How do you grip a surface where acids, bases and greasy side chains sit side by side? A binder has to cover the nonpolar parts while offering something to every polar group it takes away from water. That is the problem posed by our target, a SirA-like protein from Bacillota, at a site spanning helices, strands and loops. The structures and binding outcomes you will hear about are all computed, and none has been measured.

Here is the target: MPNILDARGRSCPEPVIITENAIKSNPNSSLKVLVDSYAAVENITRFVTKKGYNVNIEENNHEFTLNIKK

And here is our starting antibody Fv: VH: EVQLVESGGGLVQPGRSLRLSCAASGFTVSDYAMHWARQVPGKGLEWVSGITSKRGETEYADSVKGRFAMSRDNAKNSLYLEMNSLRTEDTALYYCAKESLAVVGGEVIYDVVWGQGTTVTVSS VL: DIQMTQSPSSLSASVGDRVTITCRASQSYDIFVSWYQQKPGKAPKLLINSPDILQSGVPPWFSGSGSGTDFTLTISSLQPEDFATYYCQQDYYVPYTFGQGTKVEIK

The two are predicted to dock like this:
């Protein structure tokens, strides 16, 4: 069951920090993160990929959903 | 075609206020993260402020925080920078910029489009 | 704030030379950097996104690399049209910051 985090409207690095905390809490669970900036997409993707996660990015109406799982 | 046209620059005395505008065409300003940046002649680039897509949350460089206010008007498809308590060090060429990011077939396509800038001179 | 320090501040090189510009972040976060090119009288143009993805239309003799705190822009064979000022930028931490720029003169 993926946790859903809404990080839209937040300034960097807050979206990455929220993602990091969620991963620390449930390291083997799927995670869905909502963002509305390229910086957030790029920074979260790099962070979680370095930690061994896979990410799938979906775009809808110029906002982004990052689907993160191992 | 995406275009950004800045205006509203000029000569102004320290302590005064000025409002810059950025007229956008070819896209809807609220759909994209937008930025103001500036460049002092002979010096480097400085990010000034940004506004997120949809929600419109703003952030500012420390050098302008509390003095500058960024906003947008979706009806006019325009971006604004209200500059208050201007200082001589605010003298610069001011650009607006549009981020875009698309995901096509799992690939991320990123771009940034800049306007040509409007000059602000703050001097006595 | 994350400070971005470019080296060198300026350089002169001949057509065909390999040119390397470095950018160092003041903190060791897992940051991305992008590289911009700016020619006199023109707006900056994004060349490389994070840290090795060339933008559409950018010549193949540009490349980016790096991780951690150290990032590099390489021009493998300098062309006359490549004289410009180059900036790195980080977008990990607000306020976003640019390096001070590296002016490349062809001589």
């Amino acid at each position: 069951m993926p946790n859903i985090l809404d990080a839209r409207g937040r300034s960097c690095p807050e979206p990455v920090i929220i993602t990091e905390n969620a991963i620390k809490s449930n390291p083997n669970s799927s995670l869905k993160v909502l963002v509305d900036s390229y910086a957030a997409v790029e920074n979260i993707t790099r962070f979680v990929t370095k930690k061994g996660y896979n990410v799938n990015i979906e775009e809808n109406n110029h906002e982004f959903t990052l689907n993160i799982k191992k | 075609e995406v275009q950004l046209v800045e205006s509203g620059g000029g000569l102004v005395q320290p302590g005064r206020s000025l409002r810059l505008s950025c007229a956008a065409s070819g896209f809807t300003v609220s759909d994209y993260a937008m930025h103001w940046a500036r460049q002092v002649p002979g010096k480097g680039l400085e990010w000034v402020s940004g506004i997120t897509s949809k929600r419109g949350e703003t952030e500012y460089a420390d050098s302008v925080k509390g003095r500058f206010a960024m906003s947008r008007d979706n009806a006019k498809n325009s971006l604004y920078l209200e500059m208050n308590s201007l200082r001589t060090e605010d003298t610069a060429l001011y650009y607006c910029a549009k981020e875009s990011l698309a995901v096509v077939g799992g690939e991320v396509i990123y771009d940034v489009v800049w306007g040509q800038g409007t000059t602000v001179t703050v001097s006595s | 704030d994350i400070q971005m320090t470019q080296s060198p501040s300026s350089l002169s090189a001949s057509v065909g030379d390999r040119v390397t510009i470095t950018c160092r972040a003041s903190q060791s976060y897992d940051i991305f950097v992008s590289w911009y090119q700016q020619k006199p009288g023109k707006a900056p143009k994004l060349l490389i996104n994070s840290p090795d993805i060339l933008q559409s239309g950018v010549p193949p003799w540009f490349s980016g690399s790096g991780s951690g705190t150290d990032f590099t822009l390489t021009i493998s064979s300098l062309q006359p049209e490549d004289f410009a000022t180059y900036y790195c930028q980080q977008d990990y931490y607000v306020p976003y910051t640019f390096g001070q720029g590296t002016k490349v003169e062809i001589k």

Binder residues carry HC or LC, for heavy or light chain, and the rest belong to the target. Numbering runs sequentially along each chain. In each round a script makes one substitution in the best design so far, which we call the parent.

We begin in CDR-L3. Introducing LC Tyr93Val lowers the predicted affinity. The tyrosine rests against Pro13, and aromatic faces make good partners for proline rings. A short, branched valine probably cannot supply that surface, although the variant gives no reliable pose to check. We keep the tyrosine.

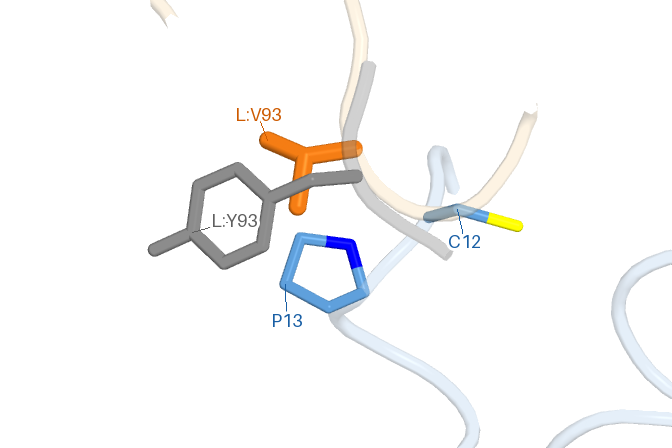
LC Tyr93Val beside target Cys12 and Pro13, with the old side chain in gray, the new one in orange and target residues in blue. The close-ups each come from a single predicted structure, whose polar contacts are dashed; some don't hold up in repeat predictions, and the text doesn't count them.

In the same loop we check LC Tyr96Phe, and it looks like an upgrade in predicted binding. Tyrosine only grazes Cys12 and Ala39, whereas phenylalanine packs against both, and HC Val108 picks up a contact with Ile57. Removing the hydroxyl may let the ring settle closer to these small side chains. This variant becomes the parent.

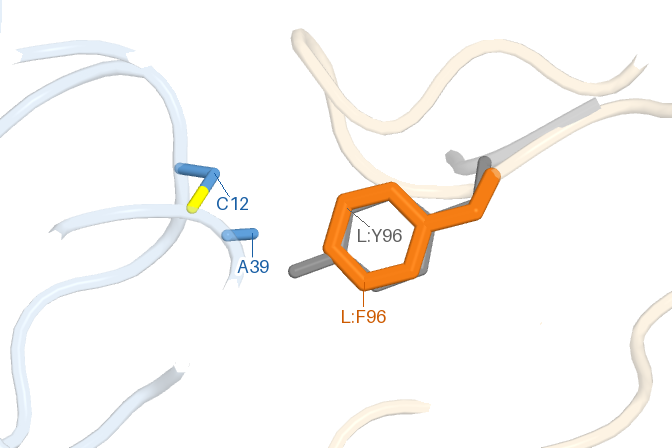
LC Tyr96Phe with target Cys12 and Ala39.

As for LC Asp30Phe, in CDR-L1, the model has it binding more loosely. The aspartate forms a salt bridge with Lys50, on a target helix. Phenylalanine has no charge to offer, which is a likely reason for the loss, but its placement is uncertain. The aspartate stays.

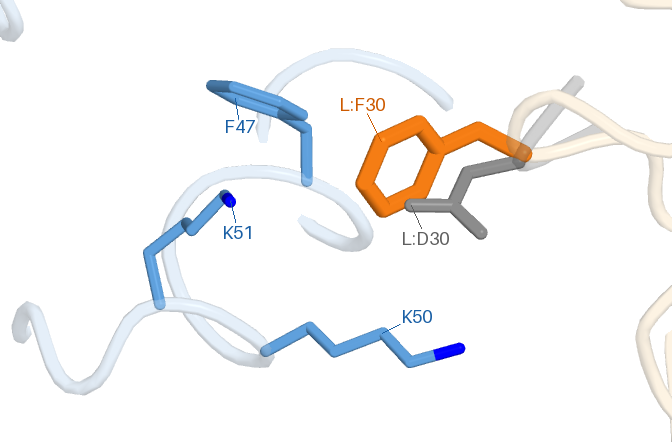
LC Asp30Phe with target Phe47, Lys50 and Lys51.

Introduced into CDR-H3 of the parent, HC Leu101Arg produces a large loss in predicted binding. Leucine lies against Tyr38, Val41 and Phe64, a largely hydrophobic patch. We have no trustworthy pose for arginine, but pulling its charged group out of water into such surroundings would be costly. We discard it.

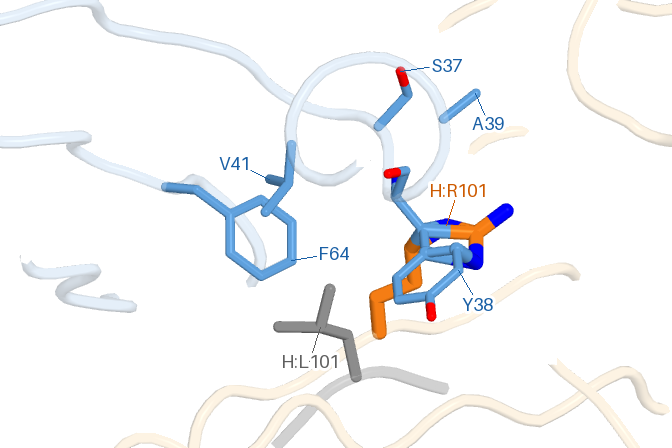
HC Leu101Arg with target Ser37, Tyr38, Ala39, Val41 and Phe64.

Introducing HC Glu107Lys, further along that loop, leaves the predicted affinity about where it was. Neither side chain makes lasting contact with the target. Elsewhere, Glu42 loses its hydrogen bond from LC Ser50 but also escapes the nearby negative charge of LC Asp91, and those changes may offset each other. The parent stands.

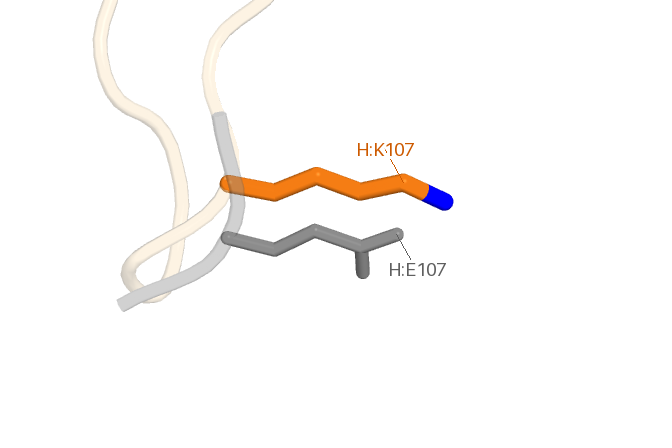
HC Glu107Lys, with no target residue close enough to be drawn.

Next we check HC Tyr32Asn, in CDR-H1, which the calculation marks as a downgrade. The tyrosine packs against His62 in a target loop. Asparagine is smaller and more polar, so it presumably gives up that ring contact, though the model cannot place this variant with confidence. We move on without it.

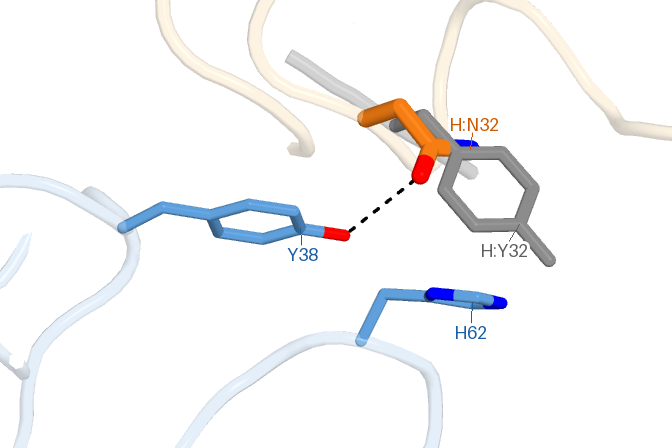
HC Tyr32Asn with target Tyr38 and His62.

With LC Phe96Leu, the binder is expected to hold the target more loosely. Phenylalanine reaches Cys12 and Ala39, while leucine makes no steady contact. The packing of HC Val108 on Ile57 also goes, although LC Asp30 gains some against Lys50. Being hydrophobic is apparently not enough here, and reach may matter. Phenylalanine remains.

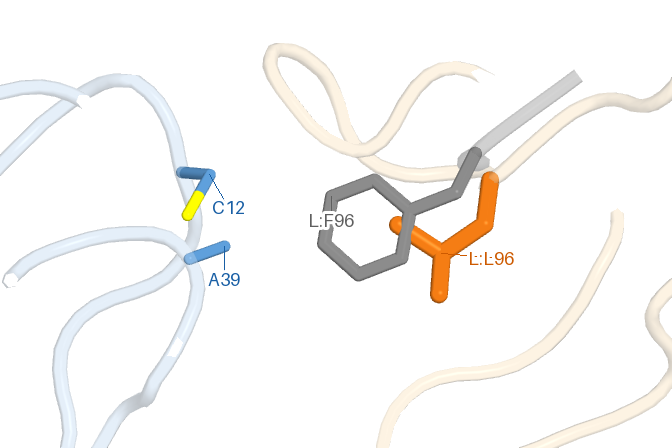
LC Phe96Leu with target Cys12 and Ala39.

Placed in CDR-L2, LC Pro51Trp produces a loss in computed binding. The proline has no consistent target contact, and the variant has no dependable pose, so contacts do not explain this. One guess is that the bulky indole crowds a loop whose neighboring residue, LC Ser50, bonds to Glu42. The parent is unchanged.

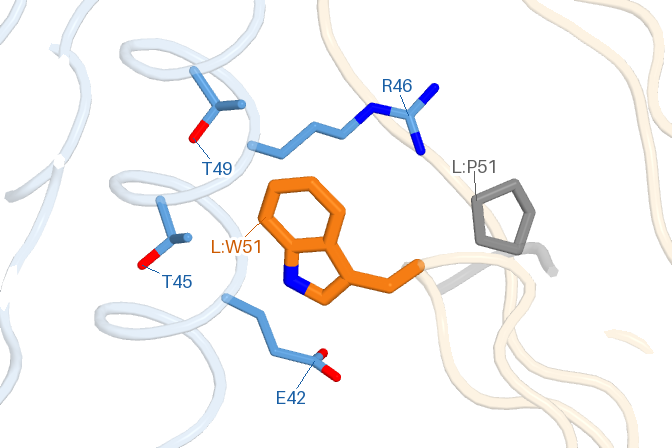
LC Pro51Trp, laid onto the earlier design's pose, with target Glu42, Thr45, Arg46 and Thr49.

Introducing HC Tyr32Gln lowers the modelled affinity. Glutamine trades the packing on His62 for a hydrogen bond to Tyr38, and the bond from LC Ser50 to Glu42 disappears. So a new hydrogen bond need not pay for what it displaces. Both amides have now fallen short, suggesting that this parent benefits from the ring, which we retain.

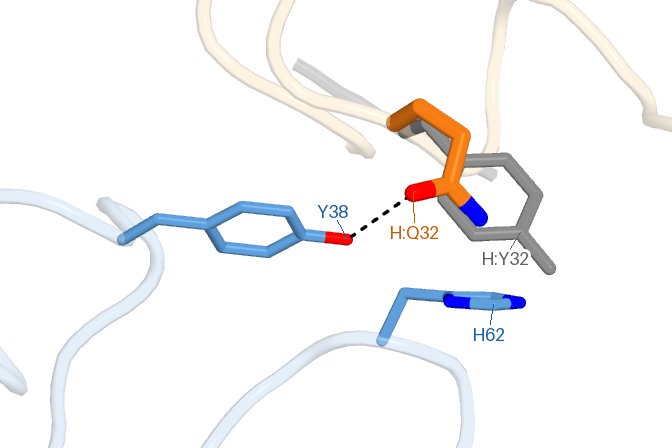
HC Tyr32Gln with target Tyr38 and His62.

Back in CDR-L3 we check LC Tyr92Met, and the prediction is a severe downgrade. This tyrosine spans Pro13, Val16 and Asn43. A narrow, flexible methionine probably cannot cover all three as a broad, rigid ring does, though no convincing pose emerges to confirm it. The tyrosine keeps its place.

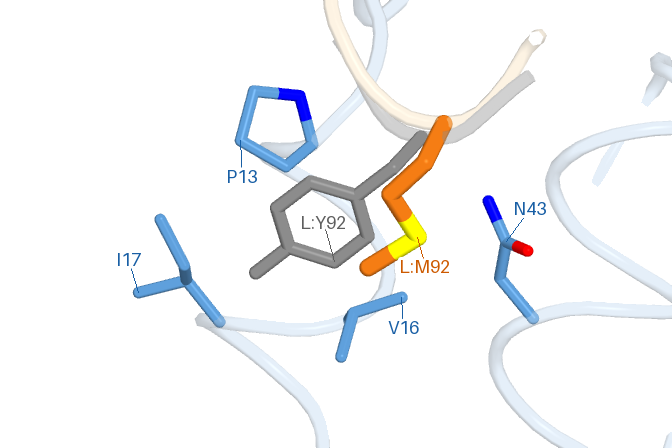
LC Tyr92Met with target Pro13, Val16, Ile17 and Asn43.

What about HC Leu101Trp? It is predicted to bind more tightly. Tryptophan gives up leucine's contacts with Tyr38 and Val41, keeps Phe64, and adds a hydrogen bond to target Glu59. The rest of CDR-H3 engages further: HC Val103 meets Glu58, HC Val108 meets Phe64, and HC Gly106 forms a backbone-to-backbone hydrogen bond with Ile57.

Why might tryptophan suit a spot that arginine does not? Both can donate a hydrogen bond, but the indole does so from a large, uncharged surface, well matched to a hydrophobic patch with an acid at its edge. This is our new parent.

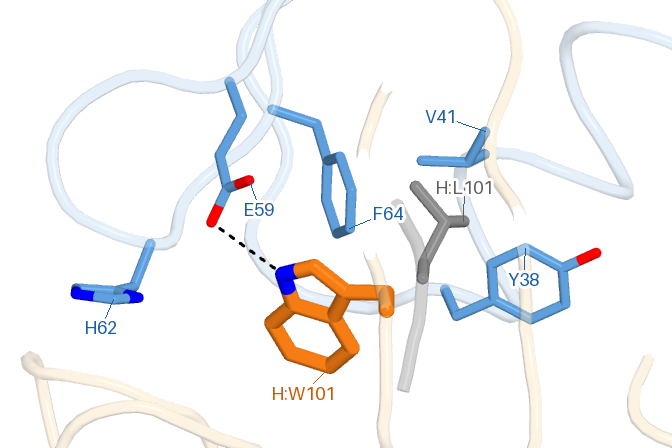
HC Leu101Trp with target Tyr38, Val41, Glu59, His62 and Phe64.

Introduced into that parent, LC Ser50His produces a steep drop in predicted binding. The serine in CDR-L2 hydrogen bonds to Glu42. Histidine can make hydrogen bonds too, but its ring may be too big for a geometry that fits a hydroxyl. Without a credible pose, that remains an inference. We keep serine.

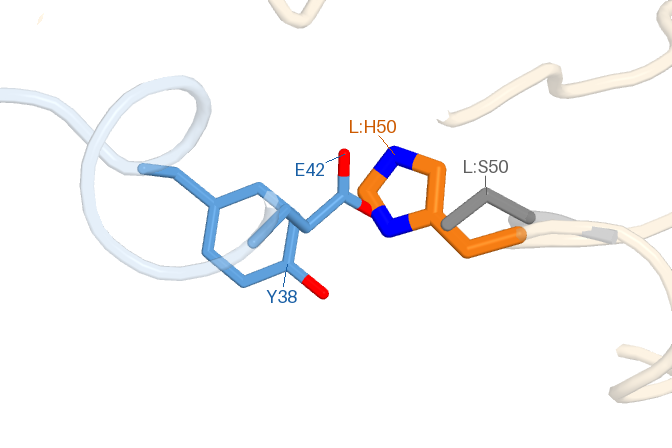
LC Ser50His, laid onto the earlier design's pose, with target Tyr38 and Glu42.

Introducing HC Ser53Tyr, in CDR-H2, sharply lowers the expected affinity. This serine hydrogen bonds to the backbone of His62, which calls for a close approach. Tyrosine carries its hydroxyl much farther out and could push the loops apart, although the model does not settle on an arrangement. This serine stays as well.

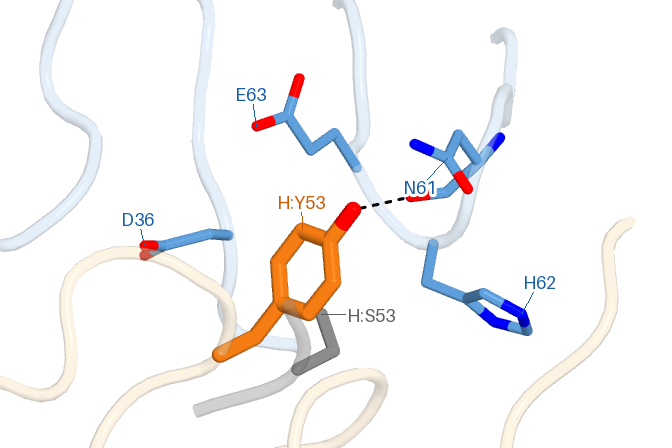
HC Ser53Tyr with target Asp36, Asn61, His62 and Glu63.

We check LC Phe96Arg, and computationally it looks like a wash. Arginine merely brushes Ala39, the packing on Cys12 is gone, and LC Asp91 loses its backbone hydrogen bond to Asn43. The contacts do not explain why this costs so little. Arginine's length may help where leucine fell short, but we clearly cannot say a ring is required. With no gain, we stay with phenylalanine.

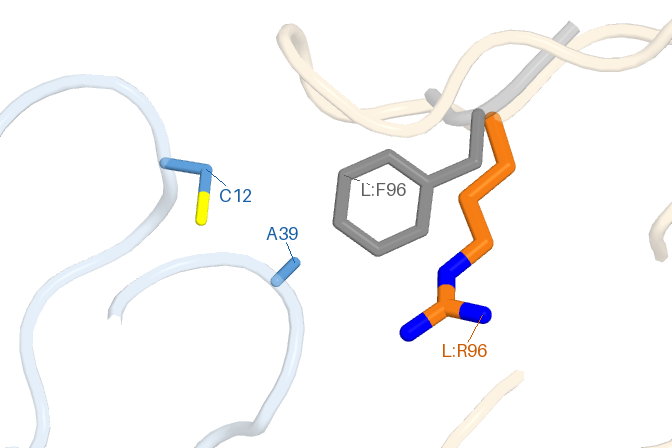
LC Phe96Arg with target Cys12 and Ala39.

Turning to LC Pro51Thr, the model predicts tighter binding. Neither residue makes a steady target contact, but next door LC Ser50 gains a hydrogen bond to Tyr38. Replacing proline may free the backbone enough to reposition that serine, without the bulk that tryptophan brought. We carry threonine forward in the parent.

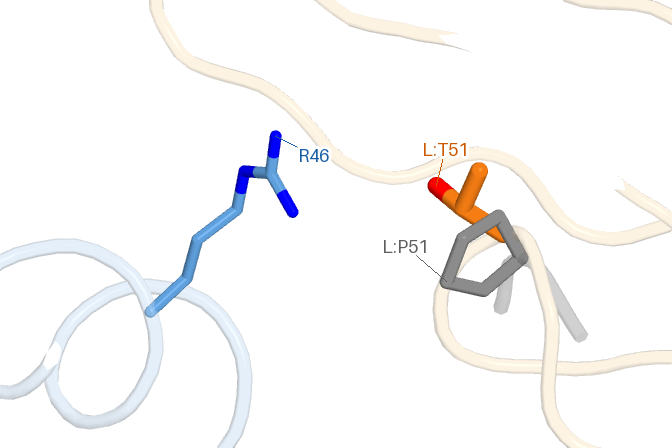
LC Pro51Thr with target Arg46.

Introduced into CDR-H2, HC Glu59Leu produces a large loss in computed binding. The glutamate both packs against Ser11 and hydrogen bonds to it. Leucine preserves the packing and loses the bond, which suggests that the polar partnership is what counts here. We hold on to glutamate.

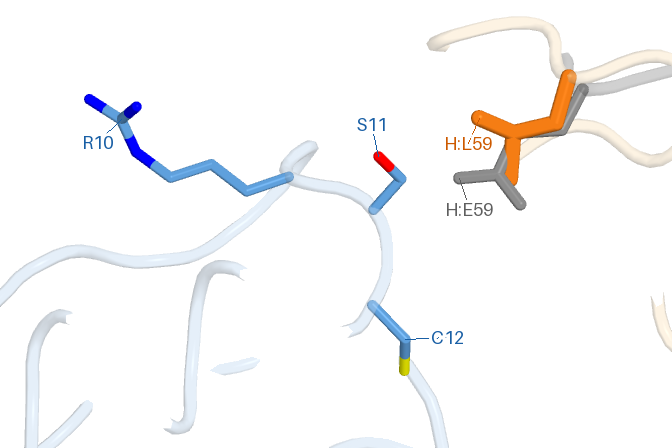
HC Glu59Leu with target Arg10, Ser11 and Cys12.

Introducing HC Trp101Leu, a return to the original residue, greatly lowers the predicted affinity. Leucine recovers Tyr38 and Val41 but loses the bond to target Glu59. HC Val103 leaves Glu58, and both HC Gly106 and HC Val108 let go of Ile57. Contacts gained from HC Tyr32 to His62 and from HC Lys54 to Asn61 do not compensate. Tryptophan seems to hold the whole loop against the target's strands, and it stays.

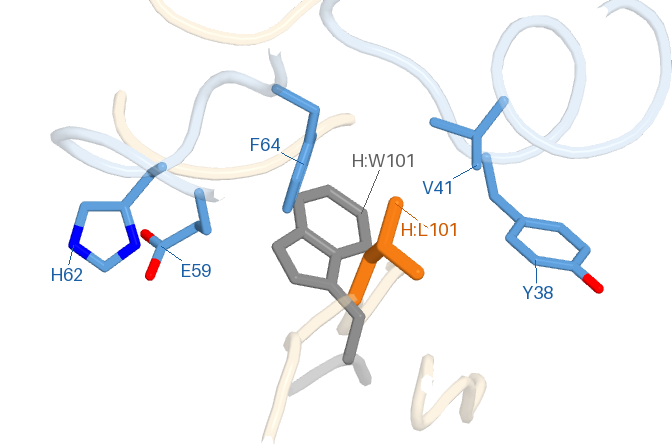
HC Trp101Leu with target Tyr38, Val41, Glu59, His62 and Phe64.

We check HC Tyr110Phe, also in CDR-H3, and predicted binding is essentially unchanged. Either ring packs against Tyr38, so the hydroxyl appears dispensable. HC Ser53 and HC Glu99 gain hydrogen bonds to the backbones of Asp36 and Tyr38, respectively, and HC Arg55 gains a salt bridge with Asp6, yet these bring no net benefit. The parent stands.

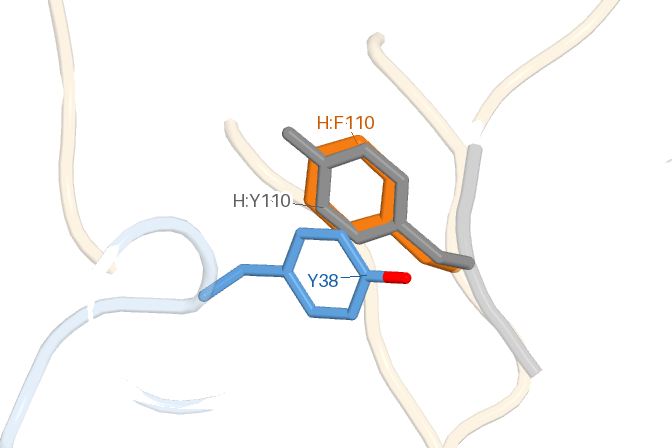
HC Tyr110Phe with target Tyr38.

That leaves the best design with three substitutions: LC Tyr96Phe, HC Leu101Trp and LC Pro51Thr. It is predicted to bind far better than the starting design, with moderate confidence in the modelled interface.

Here is its sequence: VH: EVQLVESGGGLVQPGRSLRLSCAASGFTVSDYAMHWARQVPGKGLEWVSGITSKRGETEYADSVKGRFAMSRDNAKNSLYLEMNSLRTEDTALYYCAKESWAVVGGEVIYDVVWGQGTTVTVSS VL: DIQMTQSPSSLSASVGDRVTITCRASQSYDIFVSWYQQKPGKAPKLLINSTDILQSGVPPWFSGSGSGTDFTLTISSLQPEDFATYYCQQDYYVPFTFGQGTKVEIK

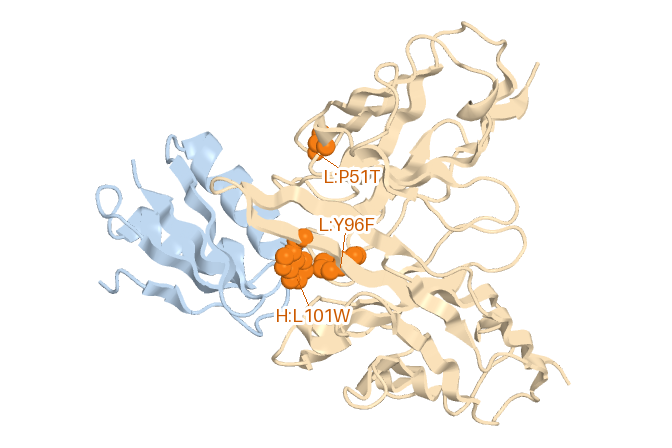
The whole final complex, with the target in pale blue, the binder in pale orange and side chains that differ from the start as orange spheres.

So what does this target want? The predictions favor aromatic surface at its nonpolar patches. Tryptophan at HC 101 packs on Phe64 and bonds to target Glu59, with the rest of CDR-H3 lying along Ile57. Tyrosines at LC 92 and LC 93 cover Pro13. Phenylalanine suits LC 96 near Cys12, though arginine does about as well, and either tyrosine or phenylalanine serves at HC 110 against Tyr38. At HC 32, tyrosine is preferred to the amides tried, although it makes no steady contact in the final model.

At the polar spots, the predictions favor closely matched partners: aspartate at LC 30 for Lys50 and Arg46, glutamate at HC 59 for Ser11, serine at HC 53 for the His62 backbone, and serine at LC 50 for Tyr38 and Glu42, supported by threonine at LC 51.

They argue against bulky rings at those serines or at LC 51, against hydrophobic replacements for the two acids, and against arginine or leucine at HC 101. They also caution against trading the rings at LC 92, LC 93 and LC 96 for smaller aliphatic side chains.